Scientist: The target is an acyltransferase from Methanohalophilus: MRGVNIGNNVYVGYDVVFDRIHPELITVGDYSEIGDKCIISAHSRGTLTTRHAYPRKMEPIEIGSGVSITPGCIIIQGVTIGNDSIIGVGSVVSRDIPPNSLAMGYPARVIKKIGKEEQDKES

The starting minibinder is: MNLSELPEKFSSSFMNVFEDLVKIGMDVNIAARAAFNFAMNKYKKEVELFEDFFLRKRKEVRGRKFKTPEEVKEFDKEMREELKKEVEKALQ

Here is the predicted structure of the unmutated complex.
């Protein structure tokens, strides 16, 4: 994970691919877990025929603290995943995920807030 | 937070998230790992006071092959009792 900004006690699974061109654009907060076979890409580019419609983007990926990215996920450039959020298996995250959220799908969508116990309630 | 409350608060956070994840169809082992990480970060300050304990338990969750949600509940119950003892020693 050379060049990736990784916090303390982070677990990175088997066969995880970090952006090889701009790993410094990727940040992973403390206690987070990146599951097996995830792809975390801080850049994209169009093909020669679509380059004008899909310009190259090199934008930071910020994965917060206590985030669990379960196996097989793809995280696209410019995404921020808030603290204490959980990304469901095989999801493609193409937009920001707020904190304390369970998100999943292709594209990933927030399904519910998590960690809101009775004492944390509607308060 | 009063440290004597940590065992119950950590356990509640862990199991509530775990149950939510299982309810939507997540594999029991993946759900247990994610829920444990969530709880560790939620109570990061208290976890740091007992870091060796919690890192050992995180490793146990990753190394176990839970077959049912009830096995995770049993793990949680055992961990909660062990954590109560750790907290009591720290307060003495």
């Amino acid at each position: 994970m050379r060049g990736v900004n990784i916090g303390n006690n982070v677990y990175v699974g088997y066969d995880v691919v970090f952006d090889r061109i701009h790993p410094e654009l990727i940040t992973v907060g403390d206690y987070s877990e990146i599951g097996d076979k995830c792809i975390i890409s801080a850049h994209s580019r169009g093909t020669l025929t679509t380059r004008h419609a899909y310009p190259r983007k090199m934008e930071p990926i910020e994965i917060g603290s206590g985030v669990s990215i379960t196996p097989g996920c793809i995280i696209i450039q410019g995404v921020t995943i808030g603290n204490d959020s959980i990304i469901g298996v095989g999801s493609v995250v193409s937009r920001d995920i707020p904190p304390n959220s369970l998100a999943m799908g292709y594209p990933a969508r927030v399904i519910k807030k998590i960690g809101k116990e009775e004492q944390d309630k509607e308060s | 937070m009063n440290l004597s409350e940590l065992p119950e608060k950590f356990s509640s956070s862990f199991m509530n998230v775990f149950e939510d994840l299982v309810k939507i169809g997540m594999d029991v082992n993946i759900a247990a790992r994610a829920a444990f990480n969530f709880a560790m970060n939620k109570y990061k300050k208290e976890v740091e006071l007992f870091e060796d304990f919690f890192l050992r338990k995180r490793k146990e969750v990753r190394g176990r092959k839970f077959k049912t949600p009830e096995e995770v509940k049993e793990f949680d119950k055992e961990m909660r009792e062990e954590l109560k003892k750790e907290v009591e020693k720290a307060l003495q």

Colleague: The structures and binding effects we discuss are all model predictions, not experimental findings.

Scientist: Is glutamate in place of the binder's Lys23 something I'd regret ordering?

Colleague: Probably; predicted binding gets far worse. Lys23, in helix 1, has no steady target contact, yet the candidate cannot be placed confidently on the target. The contacts don't explain that. We keep the starting sequence as the working design.

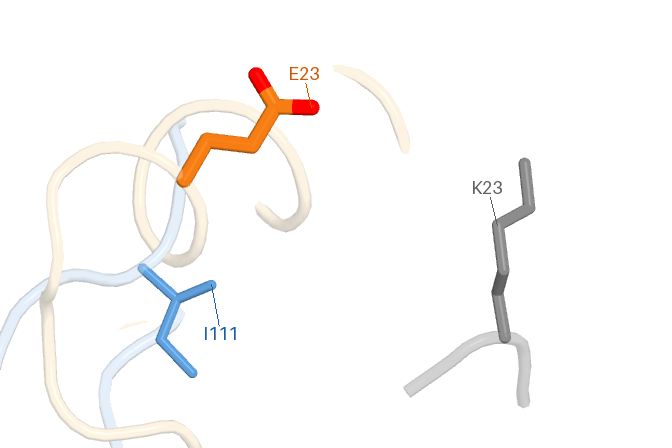
Glutamate in place of Lys23, overlaid on the earlier pose near target Ile111, with the old side chain gray, the new one orange and the target blue. In every panel, a dashed line is a polar contact in that particular model; the discussion ignores those that don't recur across predictions.

Scientist: What happens to affinity with glutamate in place of Asp20, lysine in place of Leu49 and proline in place of Asp52?

Colleague: Predicted affinity rises. The longer Glu20 preserves helix 1's salt bridge with target Lys112, while positions 49 and 52 make no steady contact before or after. Binder Arg58 gains a hydrogen bond to target Tyr31's backbone, and binder Met26 loses its packing on target Thr70. No single replacement can take the credit, and all three enter the working design.

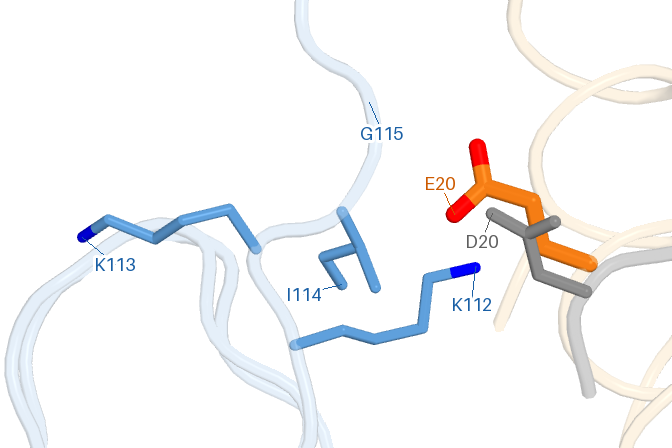
Glutamate in place of Asp20, with target Lys112, Lys113, Ile114 and Gly115.

Scientist: Tell me whether threonine in place of Asn41 gains or loses affinity.

Colleague: It loses predicted affinity. From helix 2, Asn41 hydrogen-bonds to the target's Asp84 and Ser65 backbone. Threonine keeps the Asp84 bond and packs on target Tyr31 and Gly66, but loses Ser65, perhaps for lack of reach. Binder Arg33 and Asn37 also let go of target Glu33. Asn41 stays.

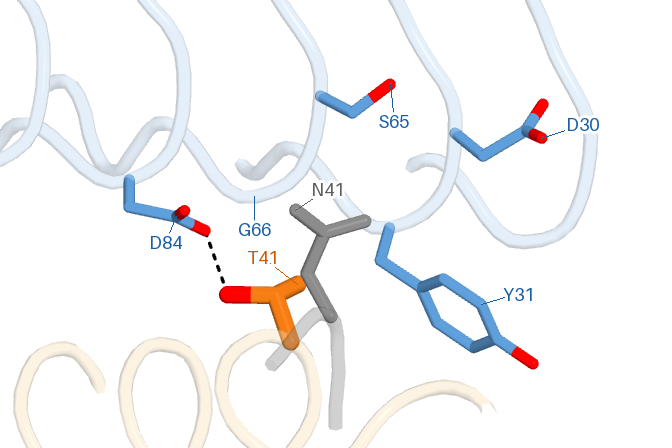
Threonine in place of Asn41, with target Asp30, Tyr31, Ser65, Gly66 and Asp84.

Scientist: In which direction does glutamate in place of Lys23 push binding in the current working design?

Colleague: Nowhere much; predicted binding stays put. Neither side chain makes steady target contact, though a few contacts shift elsewhere. The earlier collapse may therefore reflect that background or an uncertain prediction. We keep lysine.

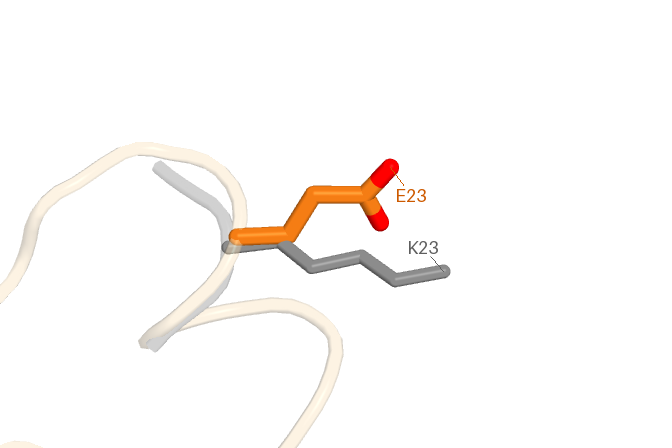
Glutamate in place of Lys23, with no target residue close enough to draw.

Scientist: Is arginine in place of Met26 favourable or unfavourable?

Colleague: Unfavourable, by prediction. Met26, in the loop after helix 1, only grazes target Thr70 and Ile86. Arginine lies against target Met104 instead, and binder Ile30 loses contact with target Pro71. A charged group may suit this largely nonpolar patch poorly, so methionine stays.

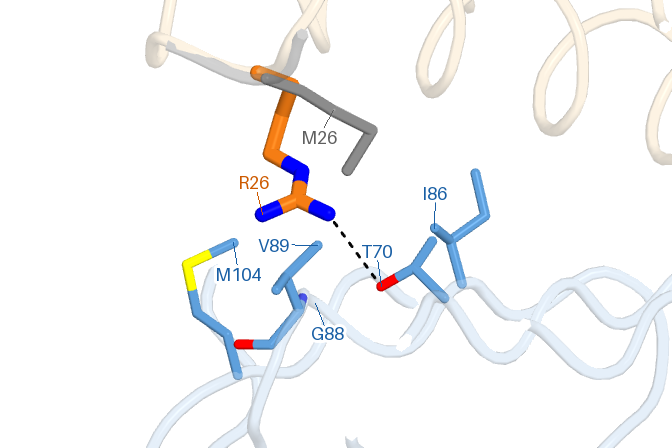
Arginine in place of Met26, with target Thr70, Ile86, Gly88, Val89 and Met104.

Scientist: Would I regret ordering glutamate in place of Lys44?

Colleague: Probably; modelled binding gets far worse. Lys44, in helix 3, rests against target Asp30 and Tyr31 and forms a salt bridge with the aspartate. Glutamate still touches Tyr31 but puts negative charge beside Asp30, likely turning attraction into repulsion. We keep Lys44.

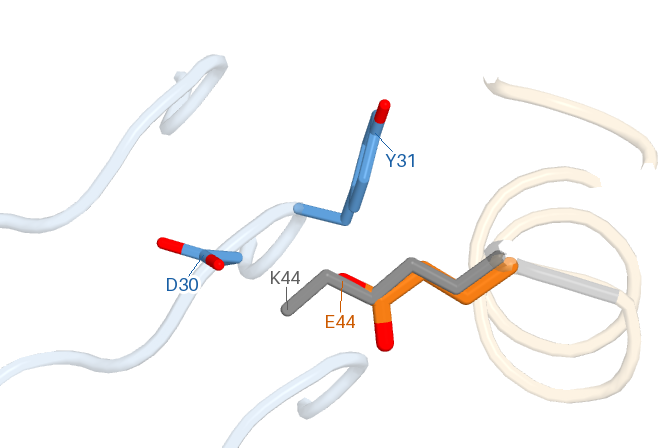
Glutamate in place of Lys44, with target Asp30 and Tyr31.

Scientist: What happens to affinity when lysine is introduced in place of Leu55?

Colleague: Predicted affinity holds about steady. Leu55, in helix 4, packs against target Asn9, which lysine only brushes. Binder Val47 gains contact with target Tyr31, possibly compensating. The working design is unchanged.

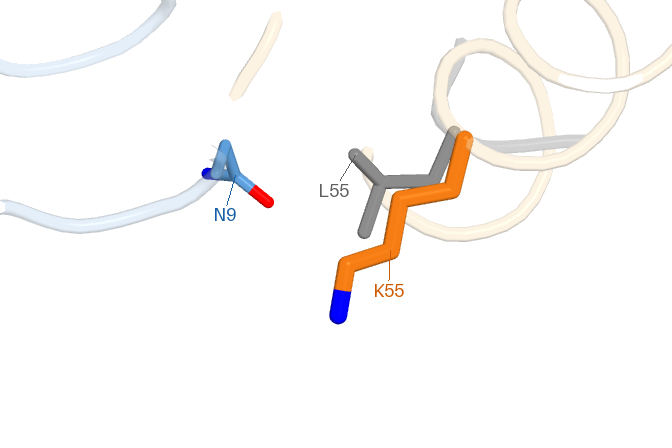
Lysine in place of Leu55, with target Asn9.

Scientist: Does serine in place of Ile24 gain or lose affinity?

Colleague: It gains predicted affinity. Ile24, in helix 1, packs on the target's strand residue Leu102, whereas serine hardly reaches Leu102 or Lys112. Less contact doesn't explain a gain, though a small polar residue may sit more easily at this edge. Ser24 joins the working design.

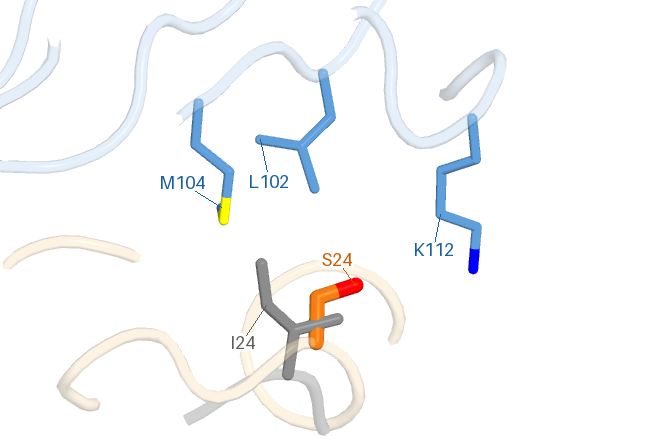
Serine in place of Ile24, with target Leu102, Met104 and Lys112.

Scientist: With Ser24 present, which way does lysine in place of Leu55 push binding?

Colleague: Downward, in the prediction. Packing on target Asn9 fades again, and now binder Glu51 also loses hydrogen bonds to target Asn9 and Tyr31, while binder Lys44 stops packing on target Asp30. The cost seems to depend on whether neighbouring contacts survive. Leucine stays.

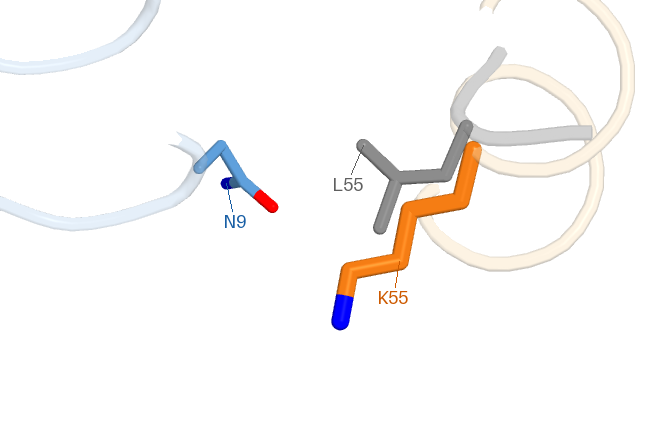
Lysine in place of Leu55 in the Ser24 background, with target Asn9.

Scientist: State whether leucine in place of Ile30 is favourable or unfavourable.

Colleague: It's predicted to be favourable. From helix 2, isoleucine packs on target Thr70 and Val89, whereas leucine covers Thr70 and Pro71. Both are hydrophobic and equal in size, so leucine's branching may fit this loop better, and it generally suits a helix better too. We carry Leu30 forward.

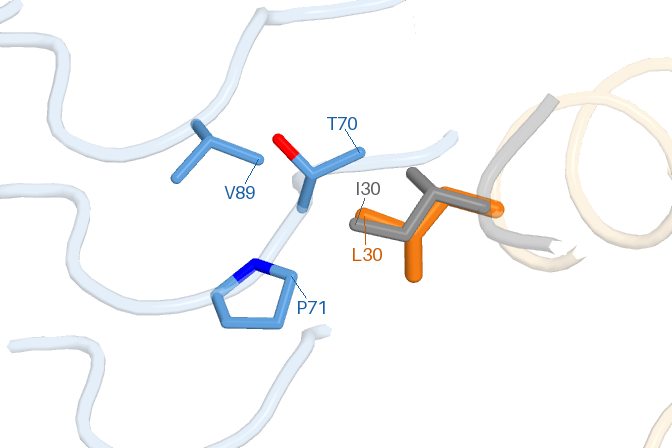
Leucine in place of Ile30, with target Thr70, Pro71 and Val89.

Scientist: Would I regret a candidate with asparagine in place of Ala34, tyrosine in place of Asn37, tryptophan in place of Glu48 and lysine in place of Leu55?

Colleague: Probably; predicted binding is far worse, with no reliable placement on the target. In the working design, Ala34 packs on target Ile86 and Asn37 hydrogen-bonds to target Glu33 and Ser68. Glu48 grazes target Tyr31, and Leu55 meets target Asn9. Larger residues at 34 and 37 may crowd helix 2's contact face, but the blame can't be separated. None is kept.

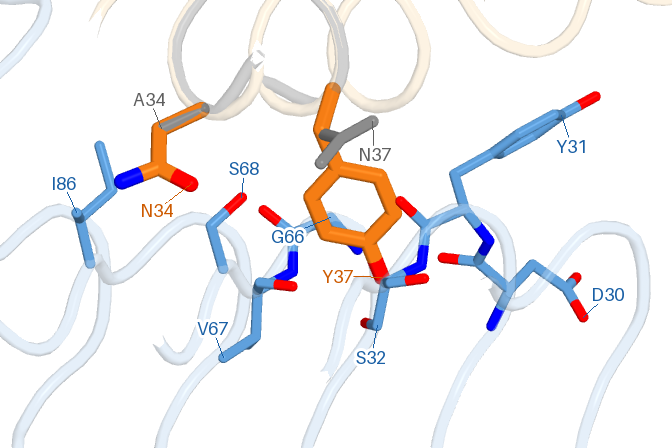
Tyrosine in place of Asn37 and asparagine in place of Ala34, overlaid on the earlier pose near target Tyr31, Ser32, Ser68 and Ile86.

Scientist: What happens to affinity with tyrosine in place of Ser24, lysine in place of Leu30 and valine in place of Phe38?

Colleague: Predicted affinity falls sharply. Tyr24 adds packing on target Leu102, Ile111 and Lys112, and Lys30 brings a charge against target Thr70, Pro71 and Val89. In helix 2, Phe38 covers target Asp84, Ile114 and Gly115, but valine reaches only Asp84. Losing the ring or burying that charge could be costly, though neither is isolated. We drop all three.

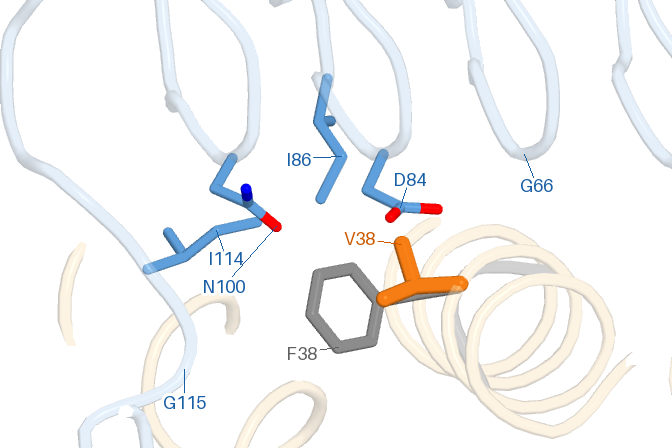
Valine in place of Phe38, with target residues including Asp84, Ile86, Ile114 and Gly115.

Scientist: Take histidine in place of Val17, methionine in place of both Ala34 and Glu48, and tyrosine in place of Arg58. Is affinity gained or lost?

Colleague: Much is lost, by prediction, and no dependable pose emerges. Val17 and Glu48 only skim the target, but Ala34 sits against its Ile86, and Arg58, in helix 4, hydrogen-bonds to the backbone of its Asn9, Tyr31 and Ser32. Tyrosine is unlikely to reproduce that network, and methionine at 34 may be too large. The cause stays uncertain, and nothing is kept.

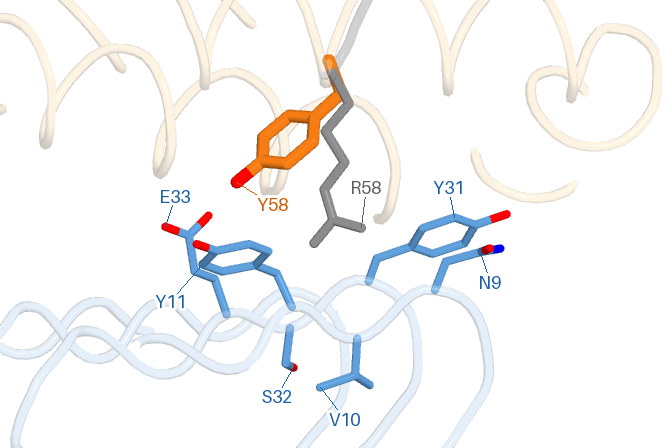
Tyrosine in place of Arg58, overlaid on the earlier pose near target Asn9, Tyr11, Tyr31, Ser32 and Glu33.

Scientist: Where does binding go with lysine in place of Glu20, glutamine in place of Tyr43, methionine in place of Glu51 and leucine in place of Arg58?

Colleague: Steeply downward, in the model. Glu20 by now packs on target Ile114 and hydrogen-bonds to target Gly115's backbone; lysine scarcely touches that lysine-rich stretch, perhaps repelled. Met51 trades hydrogen bonds to target Asn9 and Tyr31 for packing on Tyr31. Leu58 has no steady contact, nor does either residue at loop position 43. The combined polar losses probably matter, and the working design stands.

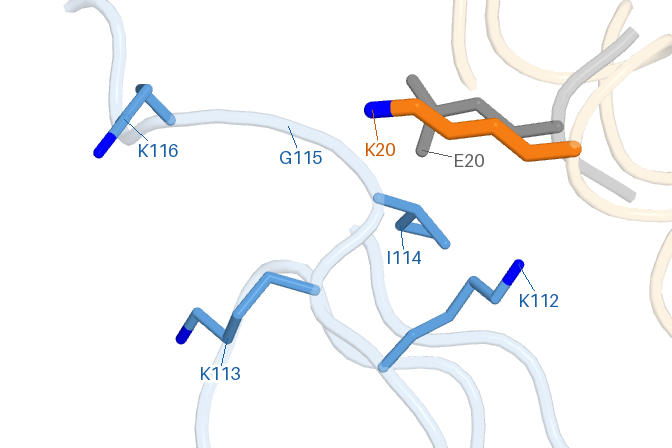
Lysine in place of Glu20, with target Lys112, Lys113, Ile114, Gly115 and Lys116.

Scientist: Is it favourable or unfavourable to put glutamate in place of Lys23, methionine in place of Phe36, and lysine in place of both Glu48 and Glu78?

Colleague: Favourable, as predicted. Positions 23, 36 and 78 have no steady target contact either way, and position 48, in helix 3, still just grazes target Tyr31. The contacts don't explain the gain or single out a replacement. All four enter the working design.

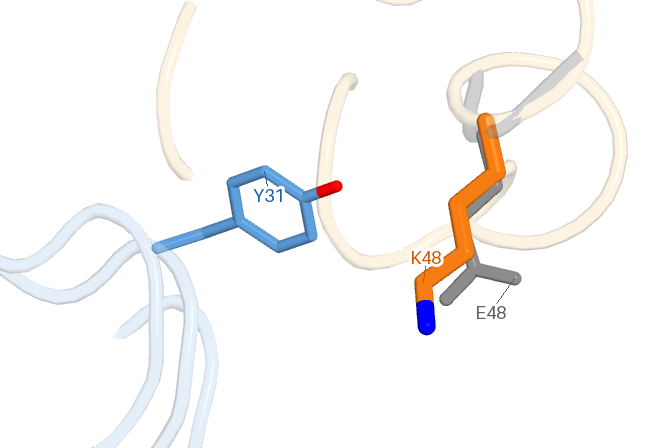
Lysine in place of Glu48, with target Tyr31.

Scientist: Would I regret ordering tyrosine in place of Val17, asparagine in place of Lys42 and histidine in place of Glu51?

Colleague: Probably; predicted binding gets worse. Tyr17 reaches from helix 1 to hydrogen-bond with target Asp84's backbone and pack on target Ile114 and Gly115, but binder Phe38 loses Ile114. Asn42 gives up the salt bridge to target Glu117, and His51 the hydrogen bond to target Asn9. Together the losses seem to outweigh the gains, so none is kept.

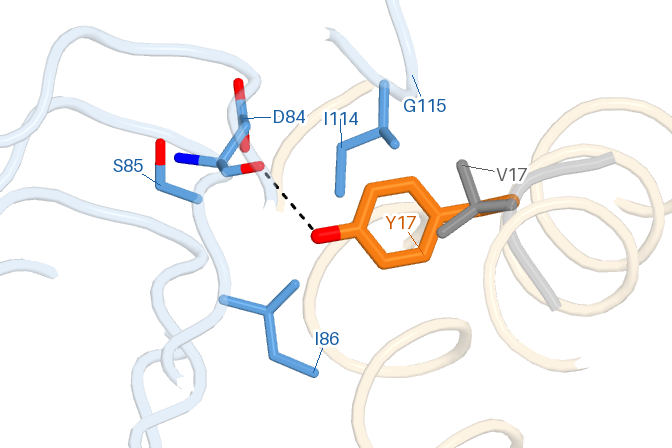
Tyrosine in place of Val17, with target Asp84, Ser85, Ile86, Ile114 and Gly115.

Scientist: Which design comes out best overall?

Colleague: The one with Glu20, Glu23, Ser24, Leu30, Met36, Lys48, Lys49, Pro52 and Lys78. It has a confidently modelled interface and is predicted to bind far better than the start: MNLSELPEKFSSSFMNVFEELVESGMDVNLAARAAMNFAMNKYKKEVKKFEPFFLRKRKEVRGRKFKTPEEVKEFDKKMREELKKEVEKALQ

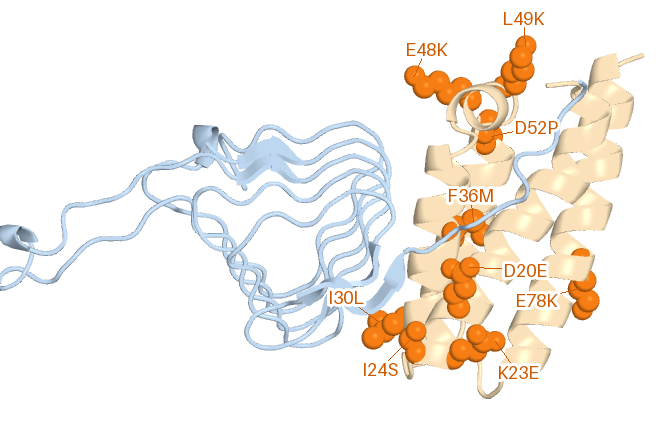
The final complex, with the target pale blue, the binder pale orange and side chains that differ from the start as orange spheres.

Scientist: So what does this target want from a binder?

Colleague: The predictions favor nonpolar packing combined with well-placed polar groups. Binder Leu21 and a small Ala34 meet target Ile86, Leu30 covers target Thr70 and Pro71, and aromatic Phe38 spans target Asp84, Ile114 and Gly115. Binder Met40 and Val47 rest on target Tyr31, and Leu55 on target Asn9.

For hydrogen bonds, they favor binder Asn41 against target Ser65 and Asp84, Asn37 against Glu33 and Ser68, Glu51 against Asn9, Glu20 against the Gly115 backbone, and Arg58 against the backbone of Asn9, Tyr31 and Ser32. Binder Arg33 and Arg62 supply positive charge to target Glu33, and Lys42 to target Glu117. Serine beats isoleucine at binder position 24.

Single replacements argue against glutamate at 44, threonine at 41, arginine at 26 and, less consistently, lysine at 55. Combined replacements suggest, more tentatively, avoiding bulk at 34 and 37, positive charge at 20 and 30, and the loss of Phe38 or Arg58.